Designing a minibinder against a Streptococcus suis leucine-rich repeat protein

A phenylalanine sits amid the loops near the N-terminus of our target, a leucine-rich repeat domain-containing protein from Streptococcus suis. Around it lie other hydrophobic side chains, serines and a few charges, faced by two helices of an 89-residue minibinder. All structures and effects on binding here are computed predictions, not laboratory measurements.

Target sequence: MPYLSYRVFADSTSLQSVRLPDTLTTIPEEAFKNTGLLSLNLPNSVTHIEREAFANAKISTIDFSTGLETIGGGAFSGNQFEKLELPKSLKELGYSAFSDNKNLTFL

Starting binder: DSLLDRFFKQYYDEIMDFMDTKENADQFGKVADYFRKLEKTKDKKIFKIIKKNLDNALKDLVKIAKKNGNEDVAKKFVKELKKAAKELQ

The predicted pose of the binder on its target:
């Protein structure tokens, strides 16, 4: 069963895309912080996105996992989202999870 | 692109396959963190300290992989990251 670790890809500014394993359940704290990610497709197995996991990337589009339960504090802060629909499965949304997305409107 | 970024891009699928146990993933994360610090360090004294920590973390990567699987992949990562670290000196 694949794992990610704390900050494993942090500060990888050239990392523009990732393919995540379809058995992955958790995106750990700061795993993709300060990356160059442009878009993100979360496998439906992902239930938890931890604090600042995708902070300060360049993400403008996301396909949320259908089973996503939690988005941690600052998890998508400082990205490029413009329109976003949160998944109906979501149970917790952390403080400032989508802060510093200048043009973001929620659908 | 940083040397670590090039390593990530080149070996992405092998890295994800390597992280098939929590212990392998956690140790790989430590290696990545030390390498990241090494790339940012300008001070020669601090560089030597971080390099020693990286070398120890790389030894532990192989040791942990012997227990949990993917030893050959760990050895490949050690070889490539030591080569990349040498370019920073």
């Amino acid at each position: 069963m694949p794992y990610l670790s704390y900050r494993v890809f942090a500060d990888s500014t050239s990392l523009q895309s990732v393919r995540l394993p379809d058995t992955l359940t958790t995106i750990p704290e700061e795993a993709f912080k300060n990356t160059g990610l442009l878009s993100l497709n979360l496998p439906n197995s992902v239930t938890h996105i931890e604090r600042e996991a995708f902070a300060n990337a360049k993400i403008s589009t996301i396909d949320f996992s259908t089973g996503l339960e939690t988005i941690g504090g600052g998890a998508f802060s400082g990205n490029q989202f413009e329109k976003l629909e949160l998944p109906k499965s979501l149970k917790e949304l952390g403080y400032s999870a989508f802060s510093d997305n200048k043009n973001l409107t929620f659908l | 692109d940083s040397l670590l970024d090039r390593f990530f891009k080149q070996y992405y699928d092998e890295i994800m396959d390597f992280m098939d146990t929590k212990e392998n993933a956690d140790q790989f994360g430590k290696v990545a963190d030390y390498f990241r610090k090494l790339e940012k360090t300008k001070d020669k004294k601090i560089f030597k300290i971080i390099k020693k920590n990286l070398d120890n973390a790389l030894k532990d990567l192989v040791k942990i992989a012997k227990k949990n699987g993917n030893e050959d992949v760990a050895k490949k990562f050690v070889k490539e990251l030591k080569k990349a670290a040498k370019e920073l000196q």

Every substitution is in the binder and is made on the best design so far, initially this starting sequence.

Design 1. Q: Does p.Phe8Lys, in helix 1, favour predicted binding or disfavour it? A: It strongly disfavours it. Phe8 rests against target Phe9 and Ser12, whereas with lysine no reliable complex emerges. A charge probably suits this aromatic contact poorly.

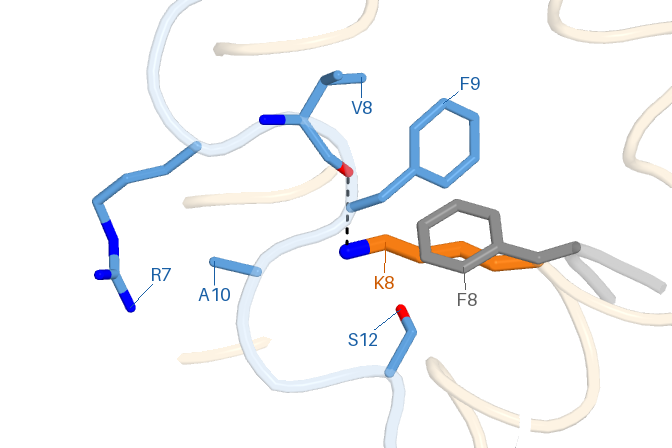
The p.Phe8Lys site near target Phe9 and Ser12, with the old side chain gray, the new one orange and target residues blue. Throughout, dashed lines are the polar contacts of just the one model drawn; the text goes by what most predictions agree on, which may be fewer bonds.

Design 2. Q: Which way does predicted binding move with p.Ala25Ile, in helix 2? A: Sharply downward. Ala25 nestles against target Tyr3 while its backbone hydrogen-bonds to target Ser5. Isoleucine leaves the binder's placement uncertain, suggesting too little room for a branched side chain.

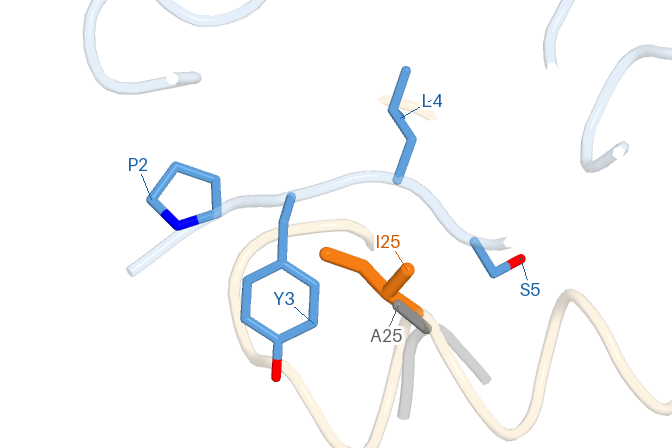
The p.Ala25Ile site with target Tyr3 and Ser5.

Design 3. Q: Does p.Phe28Leu, in helix 2, weaken or strengthen the modelled association? A: It weakens it greatly. Phe28 lies against target Val8, but the shorter leucine apparently cannot reach. Binder Arg36 also loses contact with target Asp11.

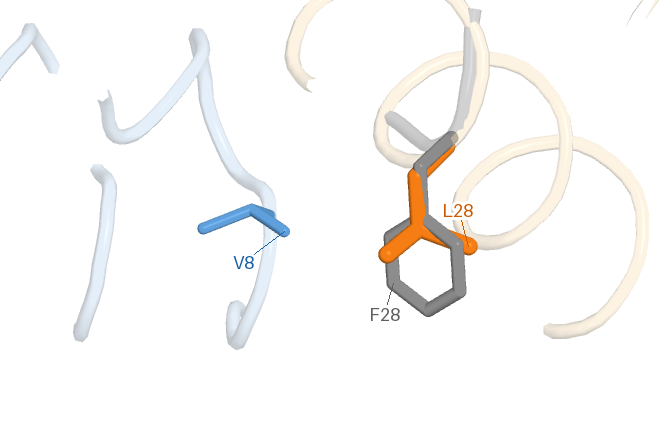
The p.Phe28Leu site beside target Val8.

Design 4. Q: Is p.Phe8Leu predicted to bind more tightly than the best design so far? A: No, less tightly. Leucine still meets target Phe9 but loses Ser12, and binder Asp1 loses its hydrogen bond to target Ser14. It costs less than lysine, so hydrophobicity seems to replace part of what the ring offers.

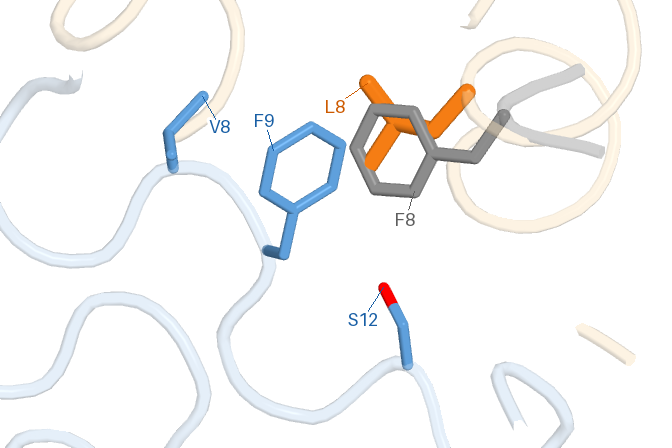
The p.Phe8Leu site with target Phe9 and Ser12.

Design 5. Q: Does p.Asp5Ile, in helix 1, favour or disfavour computed binding? A: It disfavours it. Asp5 hydrogen-bonds to target Ser12 and Ser14, while isoleucine can only lean on Ser12. A new bond from binder Lys9 to the target's Ser14 backbone apparently fails to compensate.

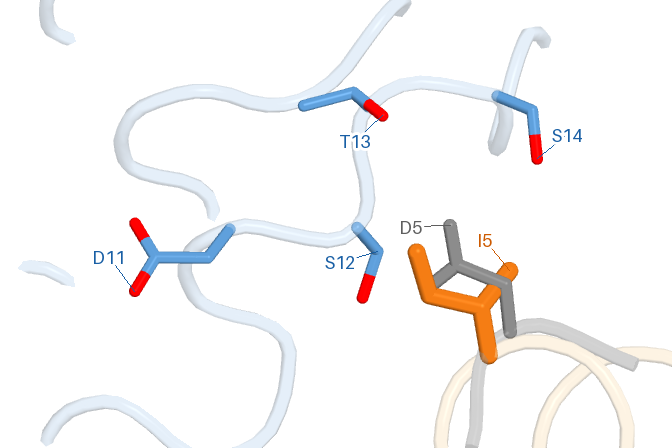
The p.Asp5Ile site facing target Ser12 and Ser14.

Design 6. Q: Where does predicted binding go with p.Asp1Tyr at the N-terminus, p.Asp20His in helix 1 and p.Arg36Gln in helix 2? A: Far downward. Asp1 hydrogen-bonds to target Ser14, Asp20 grazes the target's N-terminus, and Arg36 bonds to the backbone of target Arg7, Val8 and Ala10. The variant finds no dependable position. Losing the arginine's bonds is a plausible cause, but no substitution is isolated.

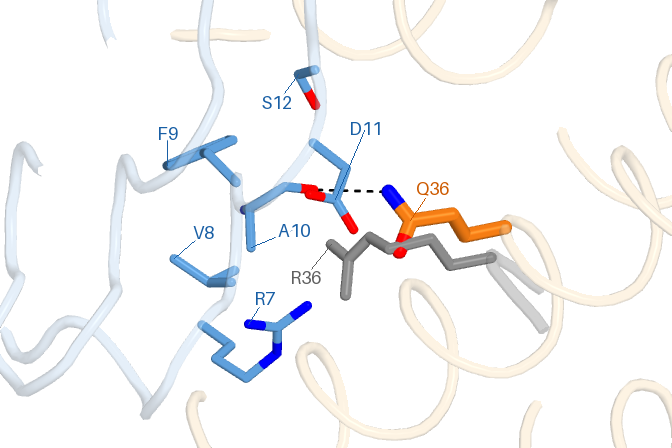
The p.Arg36Gln site with target Arg7, Val8 and Ala10.

Design 7. Q: Does p.Ala25Met weaken or strengthen the predicted association? A: It weakens it severely. The alanine's close fit at target Tyr3 and Ser5 gives way to an uncertain complex. Flexible methionine fares like isoleucine, pointing to size more than branching.

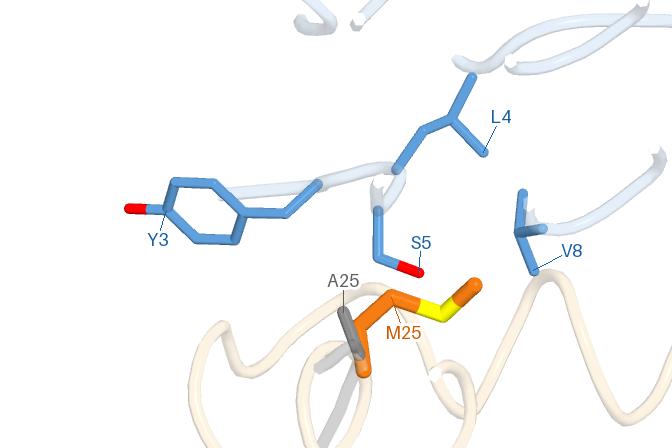
The p.Ala25Met site near target Tyr3 and Ser5.

Design 8. Q: Should we expect tighter binding from p.Ala32Val, in helix 2? A: No, looser binding is predicted. Both side chains merely brush target Val8, so the contacts do not explain the loss.

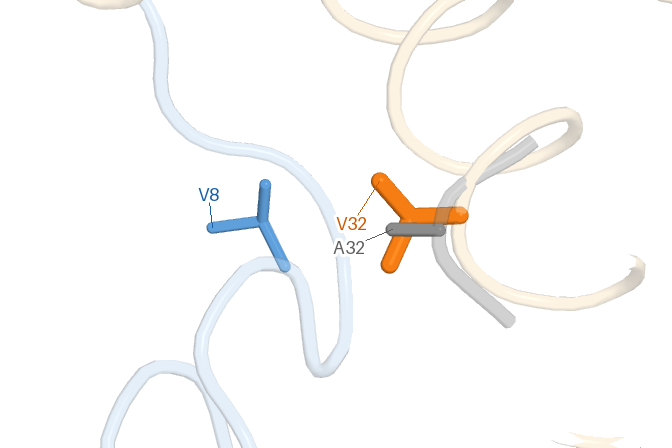
The p.Ala32Val site opposite target Val8.

Design 9. Q: Does p.Met16Arg, in helix 1, favour or disfavour modelled binding? A: It heavily disfavours it. Met16 fits among target Leu4, Phe9 and Pro21. Arginine yields no convincing complex, probably because it brings a charge into this hydrophobic patch.

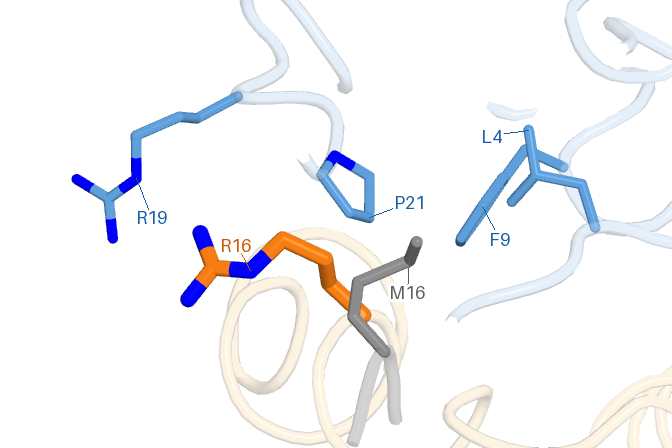
The p.Met16Arg site among target Leu4, Phe9 and Pro21.

Design 10. Q: How does computed binding move with p.Asp5Trp, p.Tyr12Phe and p.Met16Val, all in helix 1? A: Steeply downward. Tyr12 ordinarily touches target Phe9 and Val18 and hydrogen-bonds to the target's Arg19 backbone. Its hydroxyl goes together with the Asp5 carboxylate and the reach of Met16. No reliable arrangement remains, and we cannot apportion the loss.

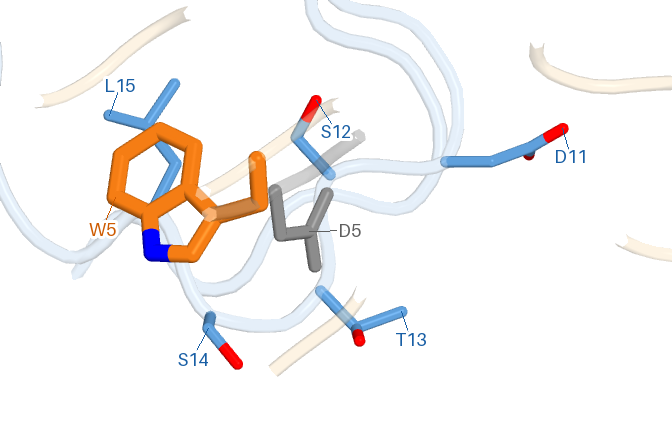
The p.Asp5Trp site with target Ser12 and Ser14.

Design 11. Q: Does p.Asp5Pro weaken or strengthen the modelled association? A: It weakens it greatly, leaving the binder's position unresolved. Like isoleucine, proline cannot replace the aspartate's bonds to target Ser12 and Ser14, and it may also distort helix 1.

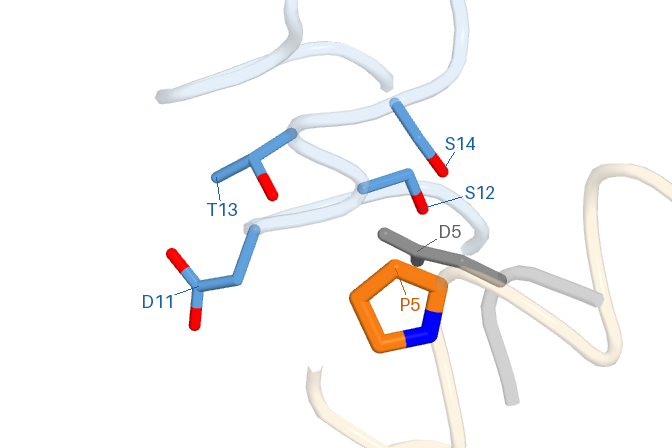
The p.Asp5Pro site beside target Ser12 and Ser14.

Design 12. Q: Is p.Ile15Leu, in helix 1, predicted to bind more tightly? A: No, about as tightly. Leucine reaches target Phe9, where isoleucine has no lasting contact, but an extra contact need not bring a gain. Ile15 stays.

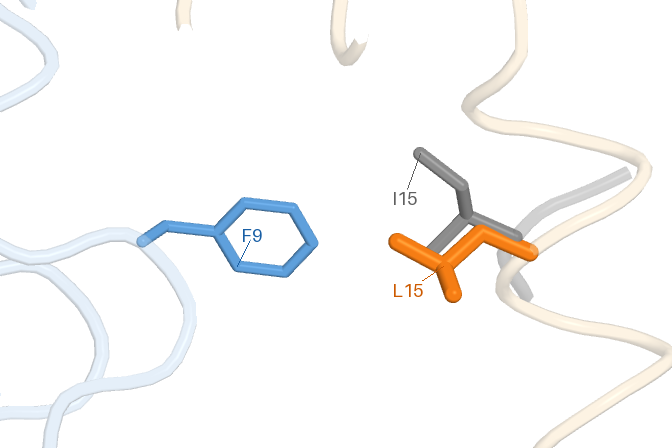
The p.Ile15Leu site near target Phe9.

Design 13. Q: Does p.Asp26His, in helix 2, favour predicted binding or disfavour it? A: Neither, it seems. Both residues only skim target Ser5, which may explain the indifference. Asp26 stays.

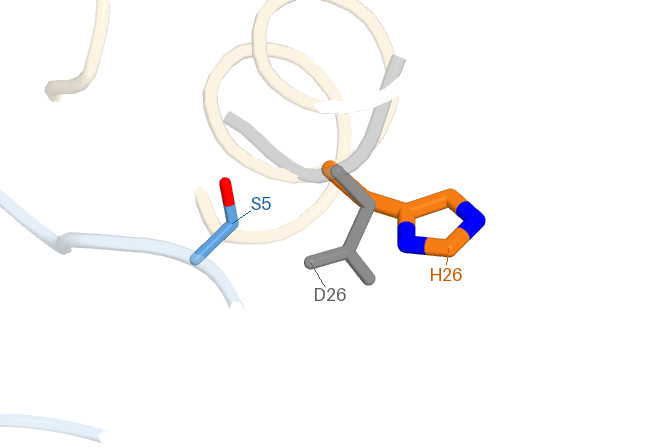
The p.Asp26His site near target Ser5.

Design 14. Q: Which direction does modelled binding take with p.Asp20Met? A: Downward. Methionine settles against target Pro2, which aspartate hardly meets, but binder Ala25 loses its backbone bond to target Ser5. The added packing may shift the neighbouring interface. The starting sequence remains the best design so far.

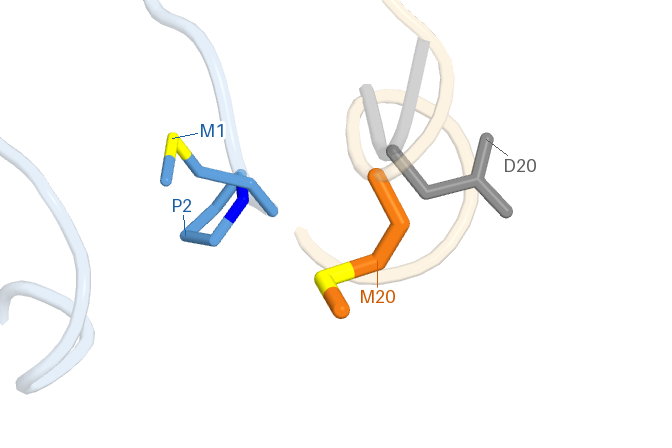
The p.Asp20Met site with target Met1 and Pro2.

Design 15. Q: Do p.Asp20Ser and, in helix 2, p.Asp33Glu and p.Glu39Gln weaken or strengthen the predicted association? A: They strengthen it greatly. Ser20 gains a backbone-to-backbone hydrogen bond with target Met1. Glu33, one methylene longer than aspartate, turns a glancing contact with target Arg7 into a salt bridge. Residue 39 stays clear of the target. We cannot credit any one substitution, and all three carry forward.

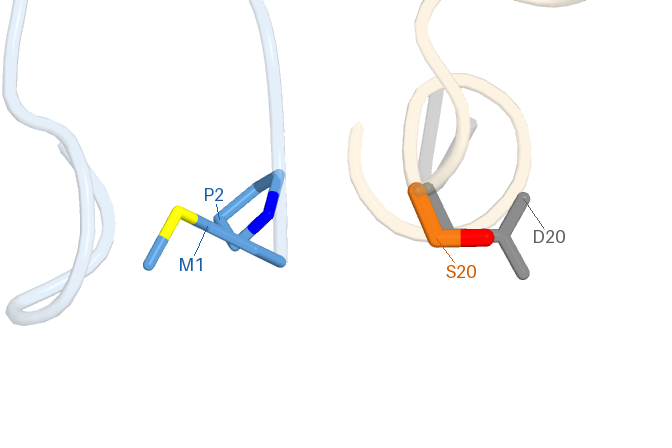
The p.Asp20Ser site with target Met1 and Pro2.

Design 16. Q: With p.Lys9Leu in helix 1, plus p.Lys22Val and p.Arg36Phe in helix 2, is predicted binding tighter than in the best design so far? A: No, far looser. Lys9 bonds to the target's Ser14 backbone, Lys22 lies along target Tyr3, and Arg36 bonds to the loop around target Val8. Their hydrophobic replacements give no trustworthy complex. Lost hydrogen bonds may be responsible, though the effects are inseparable.

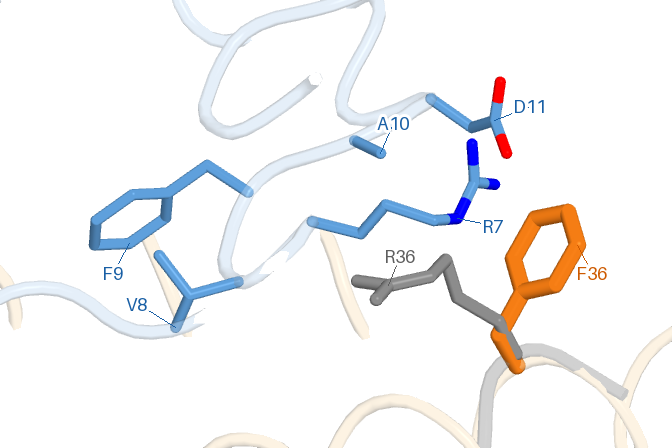
The p.Arg36Phe site facing target Arg7, Val8 and Ala10.

Design 17. Q: Does p.Asn53Lys, in helix 3, favour or disfavour computed binding? A: It favours it, and carries forward. Neither residue steadily touches the target, and binder Met16 even loses contact with target Pro21. The contacts leave this gain unexplained.

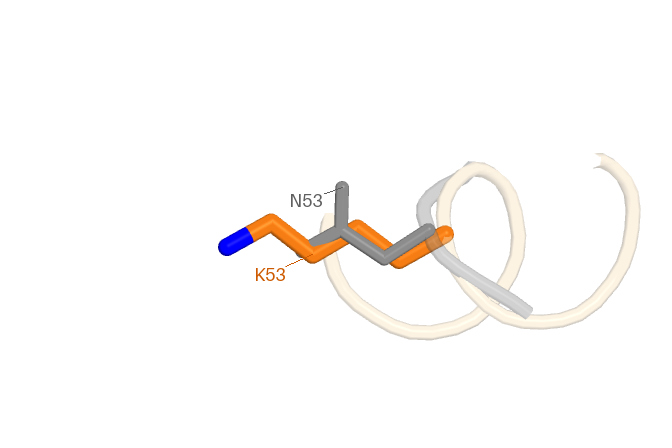
The p.Asn53Lys site, with no target residue close enough to draw.

Design 18. Q: Which way does predicted binding move with p.Tyr12Trp? A: Upward, so Trp12 carries forward. Tryptophan retains the contacts with target Phe9 and Val18 and the bond to the Arg19 backbone, and adds Leu15. Binder Lys9, Met16 and Met19 gain contacts with target Leu15, Pro21 and Phe9, respectively. The larger ring probably fills this patch better while still donating a hydrogen bond.

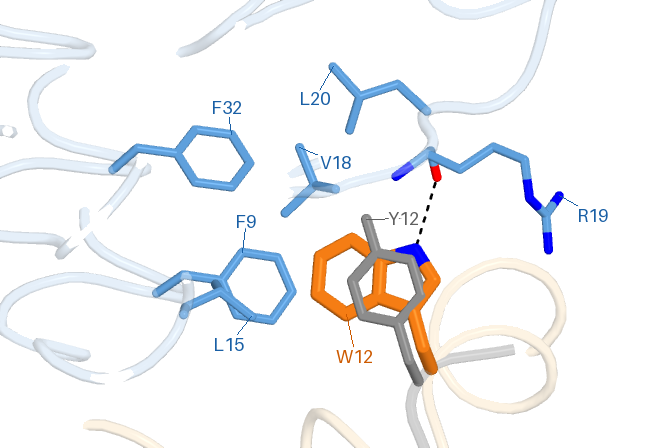
The p.Tyr12Trp site among target Phe9, Leu15, Val18 and Arg19.

Design 19. Q: Do p.Asp1Ser, p.Trp12Phe and p.Ser20Ile weaken or strengthen the computed association? A: They weaken it greatly. Ser1 lacks the hydrogen bond to target Ser14, and Phe12 loses target Leu15 and the Arg19 backbone bond. Residue 20 only grazes the target, before and after. Binder Lys9 loses its bond to target Ser14, and binder Asp13 its salt bridge to target Arg19. Any of the three substitutions could contribute.

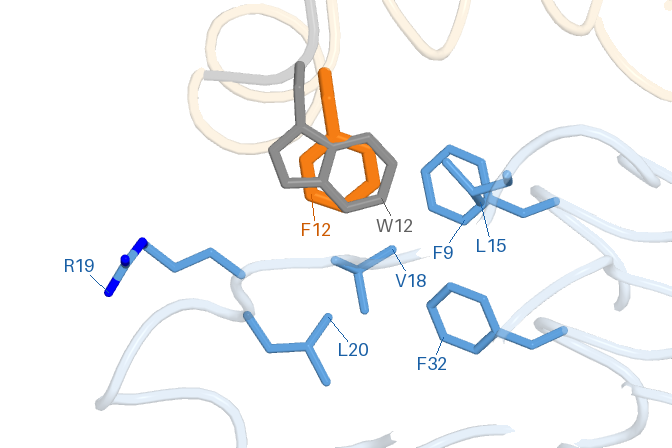
The p.Trp12Phe site with target Phe9, Leu15, Val18 and Arg19.

The best overall is design 18, carrying p.Tyr12Trp, p.Asp20Ser, p.Asp33Glu, p.Glu39Gln and p.Asn53Lys. It has a confidently modelled interface and is predicted to bind far better than the start.

Final binder: DSLLDRFFKQYWDEIMDFMSTKENADQFGKVAEYFRKLQKTKDKKIFKIIKKKLDNALKDLVKIAKKNGNEDVAKKFVKELKKAAKELQ

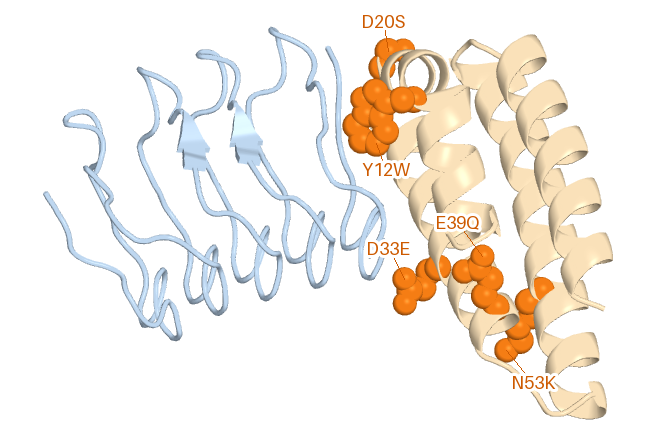
The final complex, with the target pale blue, the binder pale orange and side chains that differ from the start as orange spheres.

What does this target want? The predictions favour hydrophobic coverage around target Phe9 and Val8, supplied by binder Phe8, Trp12, Met16 and Phe28. At position 12 they prefer a large aromatic ring that can donate a hydrogen bond. Position 25 is best kept small where the binder meets target Tyr3 and Ser5.

Around this core, they favour Asp5 at target Ser12 and Ser14. The best model also uses Asp1, Lys9 and Arg36 for hydrogen bonds, and pairs binder Asp13, Glu33 and Lys40 with target Arg19, Arg7 and Asp11, although none of these is tested alone. Lys53 is favoured for reasons the interface does not reveal.

The predictions argue against positive charge at binder positions 8 and 16, leucine in place of Phe8 or Phe28, added bulk at 25 or 32, methionine at 20, and nonpolar replacements for Asp5.